Nanobody design against a Bradyrhizobium nitrogenase-associated protein

The target is a nitrogenase-associated protein from Bradyrhizobium, possibly a single domain of it: MATIIFYQKPGCATNARQIQALKSAGHNVIAQDILKKPWDAEELRGFFGNMPVGSWFNRAAPRIKSGEVNPDTIDAASALALMVGDPLLIRRPLIDVDGARCAGLDHEPVLSLLGRKTQDDLEGCLHEANRTRCPQM

The starting nanobody, numbered sequentially along its chain: QVQLAETGGGLVQPGGARTLSCAASESILRFYNMGWYRQAPGKPRELVAEITFNGGKEYGDSLKGRFTISRDNAANTVNLQMNNLAPEDTALYYCNADSETFFREEDYWGQGTQVTVSS

Folding the sequences together gives this model.
């Protein structure tokens, strides 16, 4: 059992599924609104580790869809400055597990906390979606 | 990897109509939000129309009533019907597919098809 701070966008169905998966694995999940947190650049940088700068972004954000912000060409300092001023640009979720930080559930330490069966089921579904679609219920 | 291909662009007279089609390389439309965006020279890319995986539709503010988006899952295409075209509709029209899966976000763009409205 771990204590997990999960920075989500409230109302996001995907974030809700992710939170429920961690709770079902037996963890204490504290959800926080990523849009209302007063981020600073140094704090935010700690979530991205060695990830490429382009993967730090929520690419569905309107400023990215319009081409105003280009995640593939922006440097790290500029990316963090934009995200501090506009948290909608931040990739969701940001996760803190007892002080260890990551972005997304496909990175440690959170990936291992999902449990092997859940990882296999969800990876199998994603694999089928890349070749065949997942069943809809 | 999903690949998107737009067709149906070209030269059209003012007041004319045109249908753009976006074909996907895989049977993906059930799981993706699909959209049309356009970019005129010197302007930012703007939303034209979006259709969510569950059928919800949204249009750019100045485009409602003239443009209609539809999804054809059997043909694996998303279509944009454009009516009463005007010179301000001249732009490169892009197809977009995005999905937010449990582990990652996916975002794909076509190369675009040019629509030119001139007398």
């Amino acid at each position: 059992m771990a204590t997990i701070i999960f920075y989500q966008k409230p109302g996001c169905a995907t974030n809700a599924r992710q939170i429920q998966a961690l709770k079902s694995a037996g963890h204490n999940v504290i959800a926080q609104d990523i849009l209302k947190k007063p981020w600073d650049a140094e704090e935010l940088r700690g979530f991205f580790g060695n990830m490429p700068v382009g993967s730090w972004f929520n690419r569905a954000a309107p400023r990215i869809k319009s081409g105003e912000v280009n995640p593939d060409t922006i440097d790290a300092a500029s990316a963090l400055a934009l995200m501090v001023g506009d948290p909608l640009l931040i990739r969701r979720p940001l996760i803190d597990v007892d002080g260890a930080r990551c972005a997304g559930l496909d990175h440690e330490p959170v990936l291992s906390l999902l449990g092997r069966k859940t990882q296999d089921d969800l990876e199998g579904c994603l694999h089928e979606a890349n070749r065949t679609r997942c069943p809809q219920m | 990897q999903v690949q998107l291909a737009e067709t149906g662009g070209g030269l059209v007279q003012p007041g004319g109509a045109r249908t753009l089609s976006c074909a996907a390389s895989e049977s993906i439309l059930r799981f993706y939000n699909m959209g049309w965006y356009r970019q005129a020279p010197g302007k930012p890319r703007e939303l034209v129309a979006e259709i969510t995986f569950n059928g919800g539709k949204e249009y750019g503010d100045s485009l409602k009533g003239r443009f209609t988006i539809s999804r054809d899952n059997a043909a694996n295409t998303v279509n944009l019907q454009m009516n009463n075209l005007a010179p301000e509709d001249t732009a490169l029209y892009y197809c977009n597919a995005d999905s937010e899966t449990f582990f990652r976000e996916e975002d794909y763009w076509g190369q675009g098809t040019q629509v030119t409205v001139s007398s």

All structures and binding effects here are computed predictions, not measurements.

1. Computed scoring of F102S, R104Y and D107W places the design far below the starting nanobody, which remains the current lead. All three positions lie in the binder's CDR3 loop. F102 rests against the target's R17, Q18, A21, L105, L114 and L122, a surface that serine is probably too small and polar to cover. R104 only grazes target L126, while D107 forms a salt bridge with target K65. The variant has no reliable pose, so its new contacts are unknown.

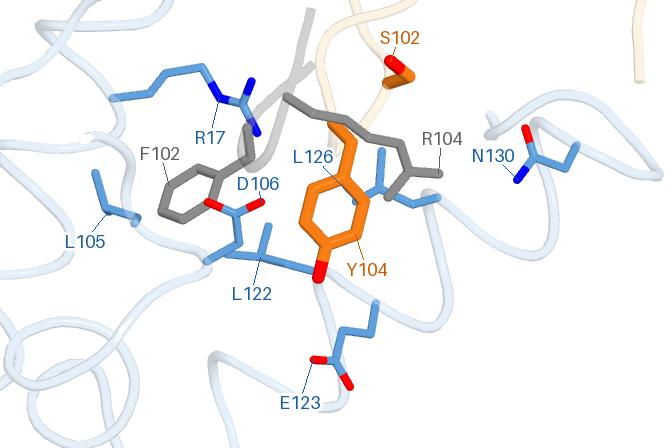
F102S and R104Y laid onto the earlier pose near target R17, L105, L122 and L126, with old side chains gray, new ones orange and target residues blue. Each close-up shows one of several predicted models, with close polar atoms joined by dashes; the description keeps to bonds found in a majority of the models.

2. Predicted affinity after D98E, E100R and E105R stands far below that of the current lead, with no dependable pose. In the lead, these CDR3 acids all face basic residues of the target: D98 pairs with K65, E100 pairs with R92, and E105 hydrogen-bonds to the backbone of R59. Two arginines plausibly bring repulsion, and even the conservative D98E changes the reach of a charge.

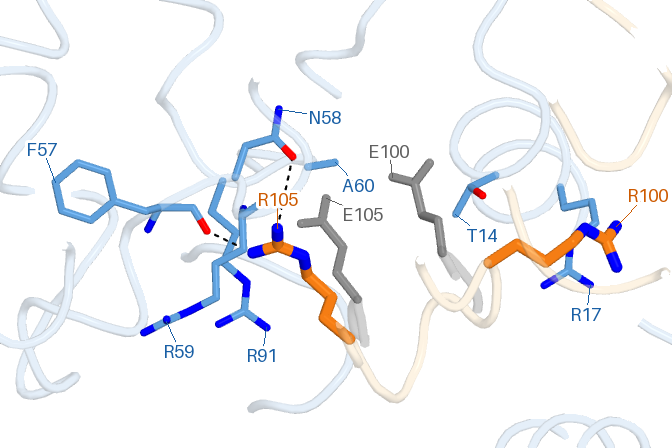
E105R and E100R with target T14, R17, N58, R59 and R91.

3. The R30D, T101K and F102W variant is modelled to engage the target far less strongly than the current lead, and it cannot be placed with confidence. Binder R30, in CDR1, has no lasting contact to lose. Lysine puts a charge where T101 touches the target's nonpolar L126. Tryptophan keeps position 102 aromatic, but may be too bulky for the space phenylalanine occupies.

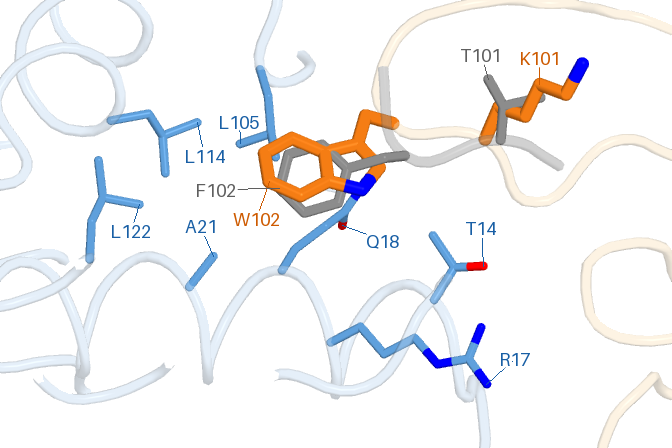
F102W and T101K with target R17, Q18, A21, L105 and L122.

4. Judged against the current lead, D98Y, F102Q and F103V confer greatly diminished predicted binding. Binder F103 lies against the target's L105, D106, L111, L114, L122 and E123, sharing a leucine-rich patch with F102. This design removes both rings, along with the charge that D98 offers target K65. No trustworthy pose emerges, and any of these losses could be responsible.

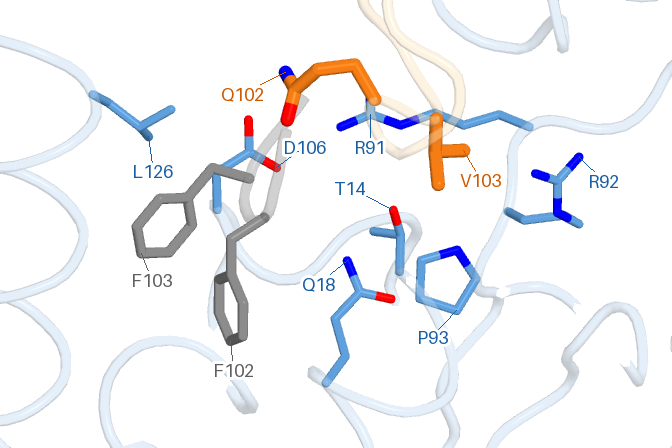
F102Q and F103V laid onto the earlier pose near target T14, Q18, D106 and L126.

5. If R30S, F103W and D107N are made, the binder is expected to bind better, and this design becomes the current lead. W103 keeps the leucine contacts of F103 and trades target E123 for T118 and C125. The larger ring plausibly covers this mostly nonpolar patch more fully, although the pose shifts and binder F102 leaves target L114 and L122. N107 gives up the salt bridge to target K65 and settles against R59, while S30 stays clear of the interface. Tryptophan is an appealing explanation, but it is not tested alone.

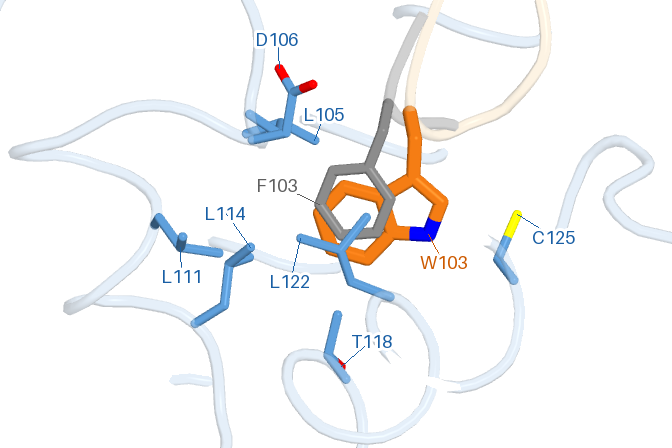
F103W with target L105, D106, L111, L114, T118, L122 and C125.

6. The binder with G56R, E100N and E106Y is predicted to underperform the current lead. R56, in CDR2, finds no stable contact. N100 still touches target T14, but lacks the backbone hydrogen bond to it and the salt bridge to R92 that E100 makes. Y106 meets target L126, where E106 only brushes R131. As the pose moves, binder W103 gains target R116 but loses D106 and T118, and binder R104 pairs with target D106. The losses may outweigh the gains, though no single cause stands out.

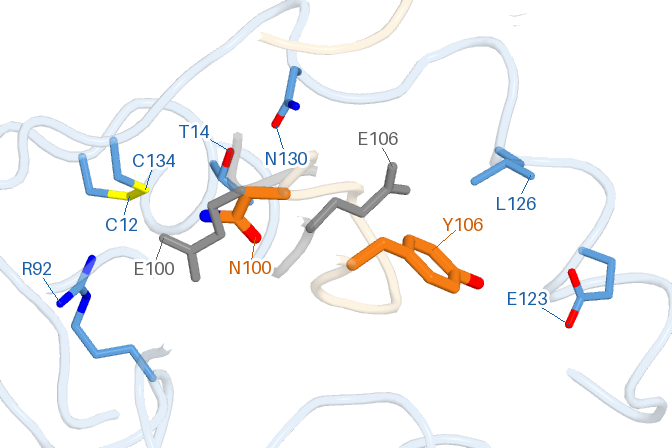
E100N and E106Y with target T14, R92, E123 and L126.

7. Computed scoring of E26N, L29E and E106Y places the design above the current lead, and all three replacements carry forward. Neither the CDR1 positions, 26 and 29, nor Y106 holds a steady contact, so direct interactions do not explain the gain. In the shifted pose, binder E100 hydrogen-bonds to target T14 but loses R92, F102 trades target T118 for L122, and W103 leaves L122. E106Y has now appeared in both a losing and a winning design.

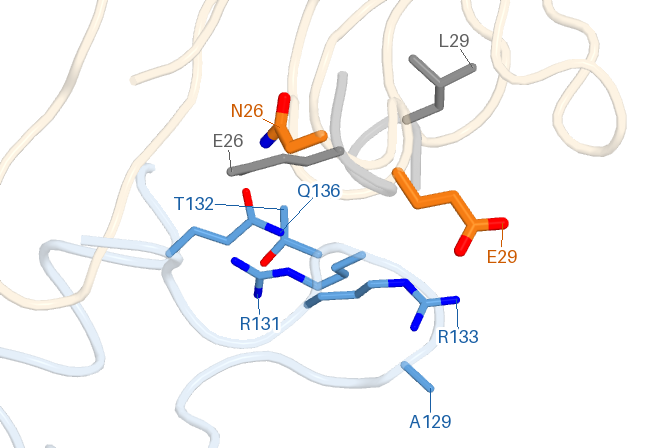
L29E and E26N with target A129, R131, T132, R133 and Q136.

8. Predicted affinity after S27G, F53L and N96A stands far below that of the current lead, and the pose becomes uncertain. Binder S27 has no regular contact, though glycine may loosen CDR1. F53, in CDR2, lies against target R131, and leucine lacks the flat face that suits an arginine. N96, at the base of CDR3, hydrogen-bonds to target K65, which an alanine side chain cannot do.

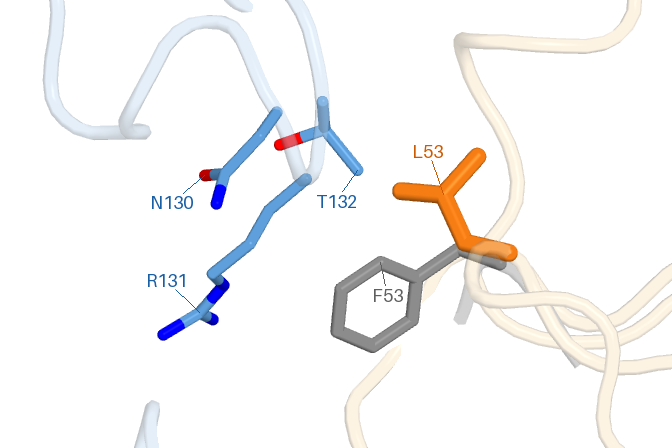
F53L laid onto the earlier pose beside target N130, R131 and T132.

9. The S99L, E100N and E105D variant is modelled to engage the target more strongly than the current lead, and takes its place. L99 brushes target R131 and Q136, where serine made no steady contact. N100 loses the hydrogen bond to target T14 and only skims T14, Q136 and M137. D105 drops the salt bridge that E105 has been making with target R92. The pose shifts, and binder R104 gains a salt bridge with target D106. That pairing may help, but both it and E100N also occur in the weaker design 6, so neither guarantees a gain.

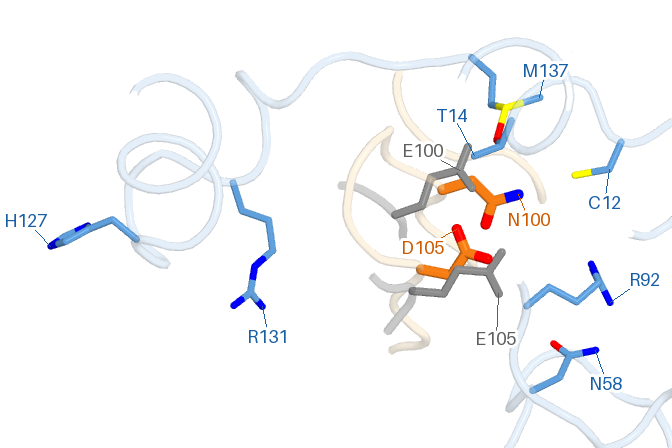
E100N and E105D with target T14, N58, R92, R131 and M137.

10. Judged against the current lead, D98I, F102P and Y106E confer much poorer predicted binding, with no credible pose. Binder F102 now touches the target's R17, Q18, A21, L105 and P135, and its backbone hydrogen-bonds to Q18 and P135. Proline removes the aromatic ring and the backbone NH, and restricts the loop's shape. Isoleucine cannot replace the salt bridge from D98 to target K65, and Y106E removes a ring that now rests on target R131.

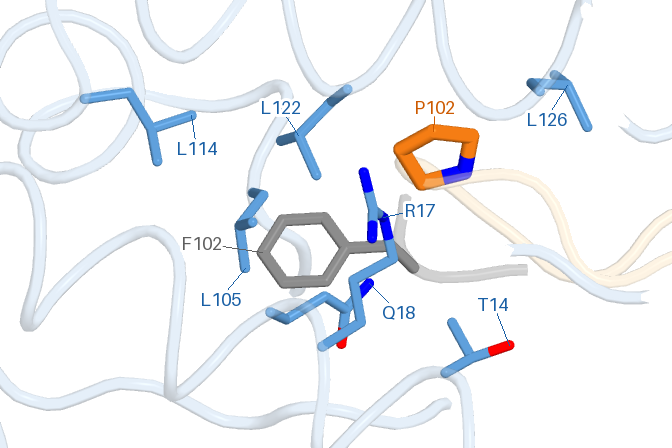
F102P with target T14, R17, Q18, L105 and L122.

11. If N26H, R104F and Y108D are made, the binder is expected to bind far worse than the current lead. In a shifted pose, H26 loses the contact of N26 with target T132, and D108 loses the light touch of Y108 on R131. F104 keeps arginine's contacts with target D106 and L126 and adds L122, but cannot form the salt bridge to D106. The extra nonpolar contact does not rescue the design, which suggests that the charge may matter here.

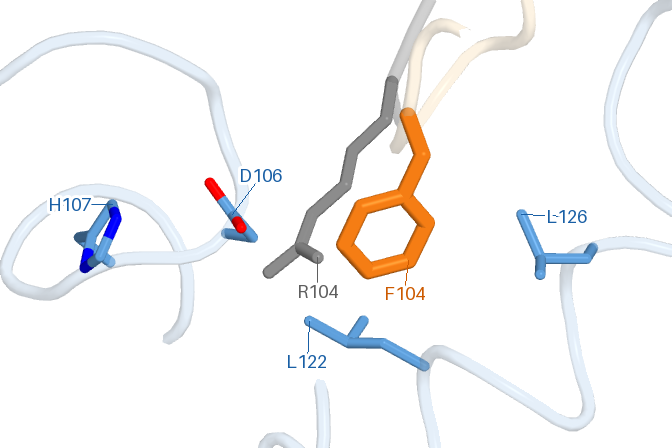
R104F with target D106, H107, L122 and L126.

12. The binder with S30D, L99V and F102D is predicted to underperform the current lead by a wide margin, and its placement is unresolved. S30 and L99 have only glancing contacts, the first with target Q136 and the second with R131 and Q136. F102D is the likeliest culprit, since it puts a small, charged group where a ring covers target A21 and L105.

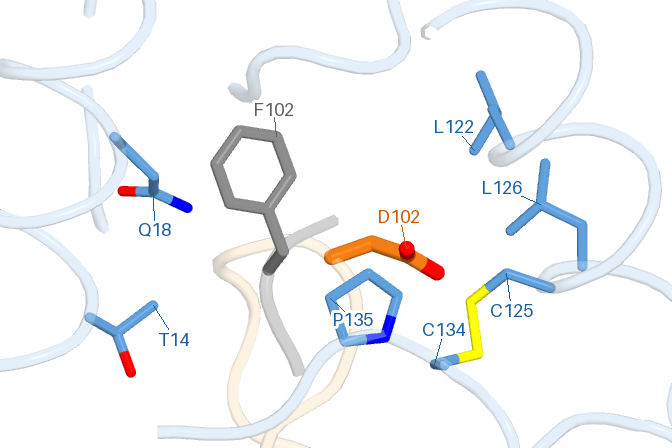
F102D laid onto the earlier pose near target T14, Q18, L122 and P135.

13. Computed scoring of F102Q, Y106G and N107D places the design far below the current lead, without a convincing pose. Binder N107 sits lightly against target R59 and K65, so restoring aspartate looks chemically reasonable. Any benefit is hidden, however, in a design that also strips the rings from F102 and from Y106, the partner of target R131. Glycine may make CDR3 floppier as well.

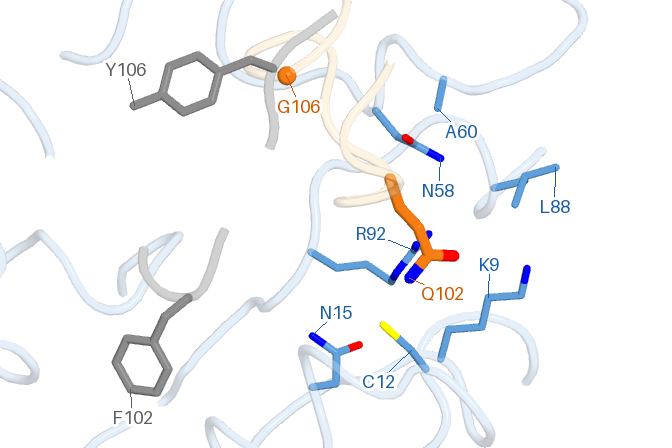
F102Q and Y106G laid onto the earlier pose near target C12, N15, N58 and R92.

14. Predicted affinity after L99H, F102L and R104L stands far below that of the current lead, and no firm pose is found. Histidine makes a peripheral position, near target R131 and Q136, more polar. Leucine keeps position 102 hydrophobic but lacks phenylalanine's flat shape, and at 104 it cannot pair with target D106. Hydrophobicity alone may not be enough at either site.

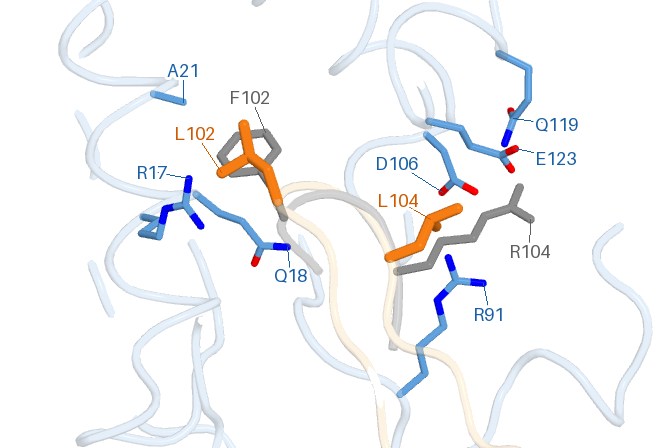
F102L and R104L with target R17, Q18, A21 and D106.

15. The S30A, T101S and R104L variant is modelled to engage the target far less strongly than the current lead. A30 loses a faint contact with target Q136. S101, a methyl group short of threonine, leaves target C134 and just grazes T14. L104 has no stable contact, giving up both the packing on target D106 and L126 and the salt bridge to D106. With F102 unchanged, this adds to the suspicion from design 11 that arginine is useful at 104.

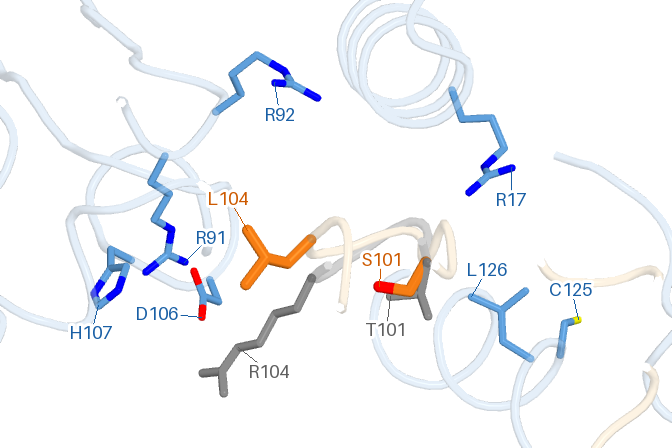
T101S and R104L with target R17, D106, H107, C125 and L126.

16. Judged against the current lead, T101M, F102Y and Y106W confer sharply diminished predicted binding and leave the pose undetermined. Each replacement enlarges a side chain that already touches the target: T101 at C134, F102 around Q18, A21 and L105, and Y106 at R131. Crowding is a reasonable guess, and tyrosine's hydroxyl may also lack a partner.

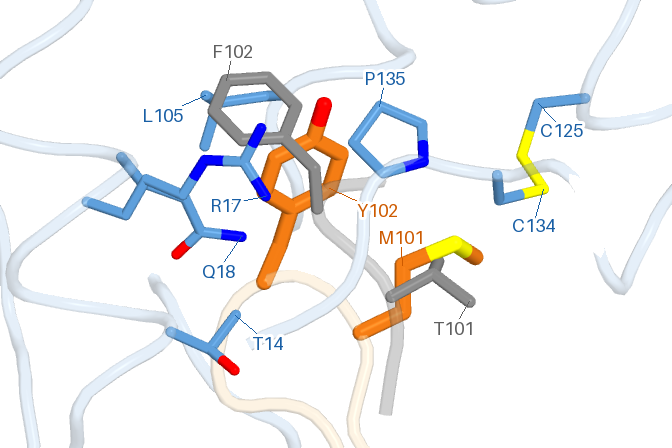
F102Y and T101M laid onto the earlier pose near target Q18, L105, C134 and P135.

The best overall is design 9, which carries E26N, L29E, R30S, S99L, E100N, F103W, E105D, E106Y and D107N. It is predicted to bind far better than the starting nanobody, with moderate confidence in the modelled interface.

Its sequence is: QVQLAETGGGLVQPGGARTLSCAASNSIESFYNMGWYRQAPGKPRELVAEITFNGGKEYGDSLKGRFTISRDNAANTVNLQMNNLAPEDTALYYCNADLNTFWRDYNYWGQGTQVTVSS

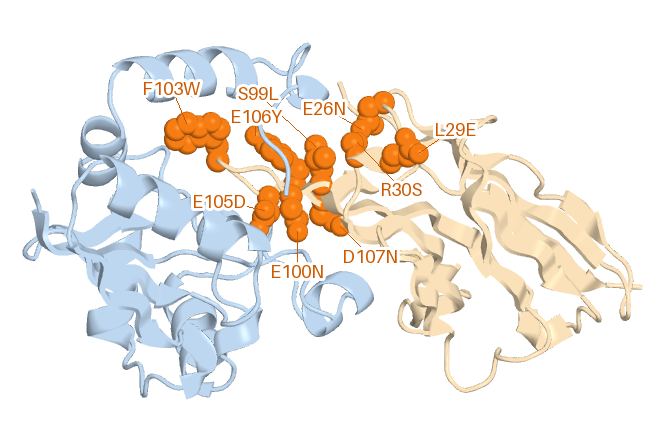
The whole final complex, with the target pale blue, the binder pale orange and side chains that differ from the start as orange spheres.

For this target, the predictions favor a pair of aromatic residues in CDR3. Binder F102 meets the target helix bearing R17, Q18 and A21, while W103 covers target L105, L111, L114, T118, L122 and C125. Every design that replaces F102 fares far worse, even with leucine, tyrosine or tryptophan, although each carries other replacements too. Beside this pair, the predictions favor arginine at 104 to meet target D106, and threonine at 101 against target C134.

The other anchor is target K65. Binder D98 and E50 form salt bridges with it, N96 hydrogen-bonds to it, framework Y37 and W109 lie against it, and R45 hydrogen-bonds to its backbone. At the edge, binder Y106 rests on target R131 and N26 on T132.

The replacements to avoid are those that change F102, remove the charge at 104, or disturb D98 and N96. Binder positions 100, 105 and 107 appear more forgiving, since each gives up a hydrogen bond or salt bridge in a design predicted to bind better.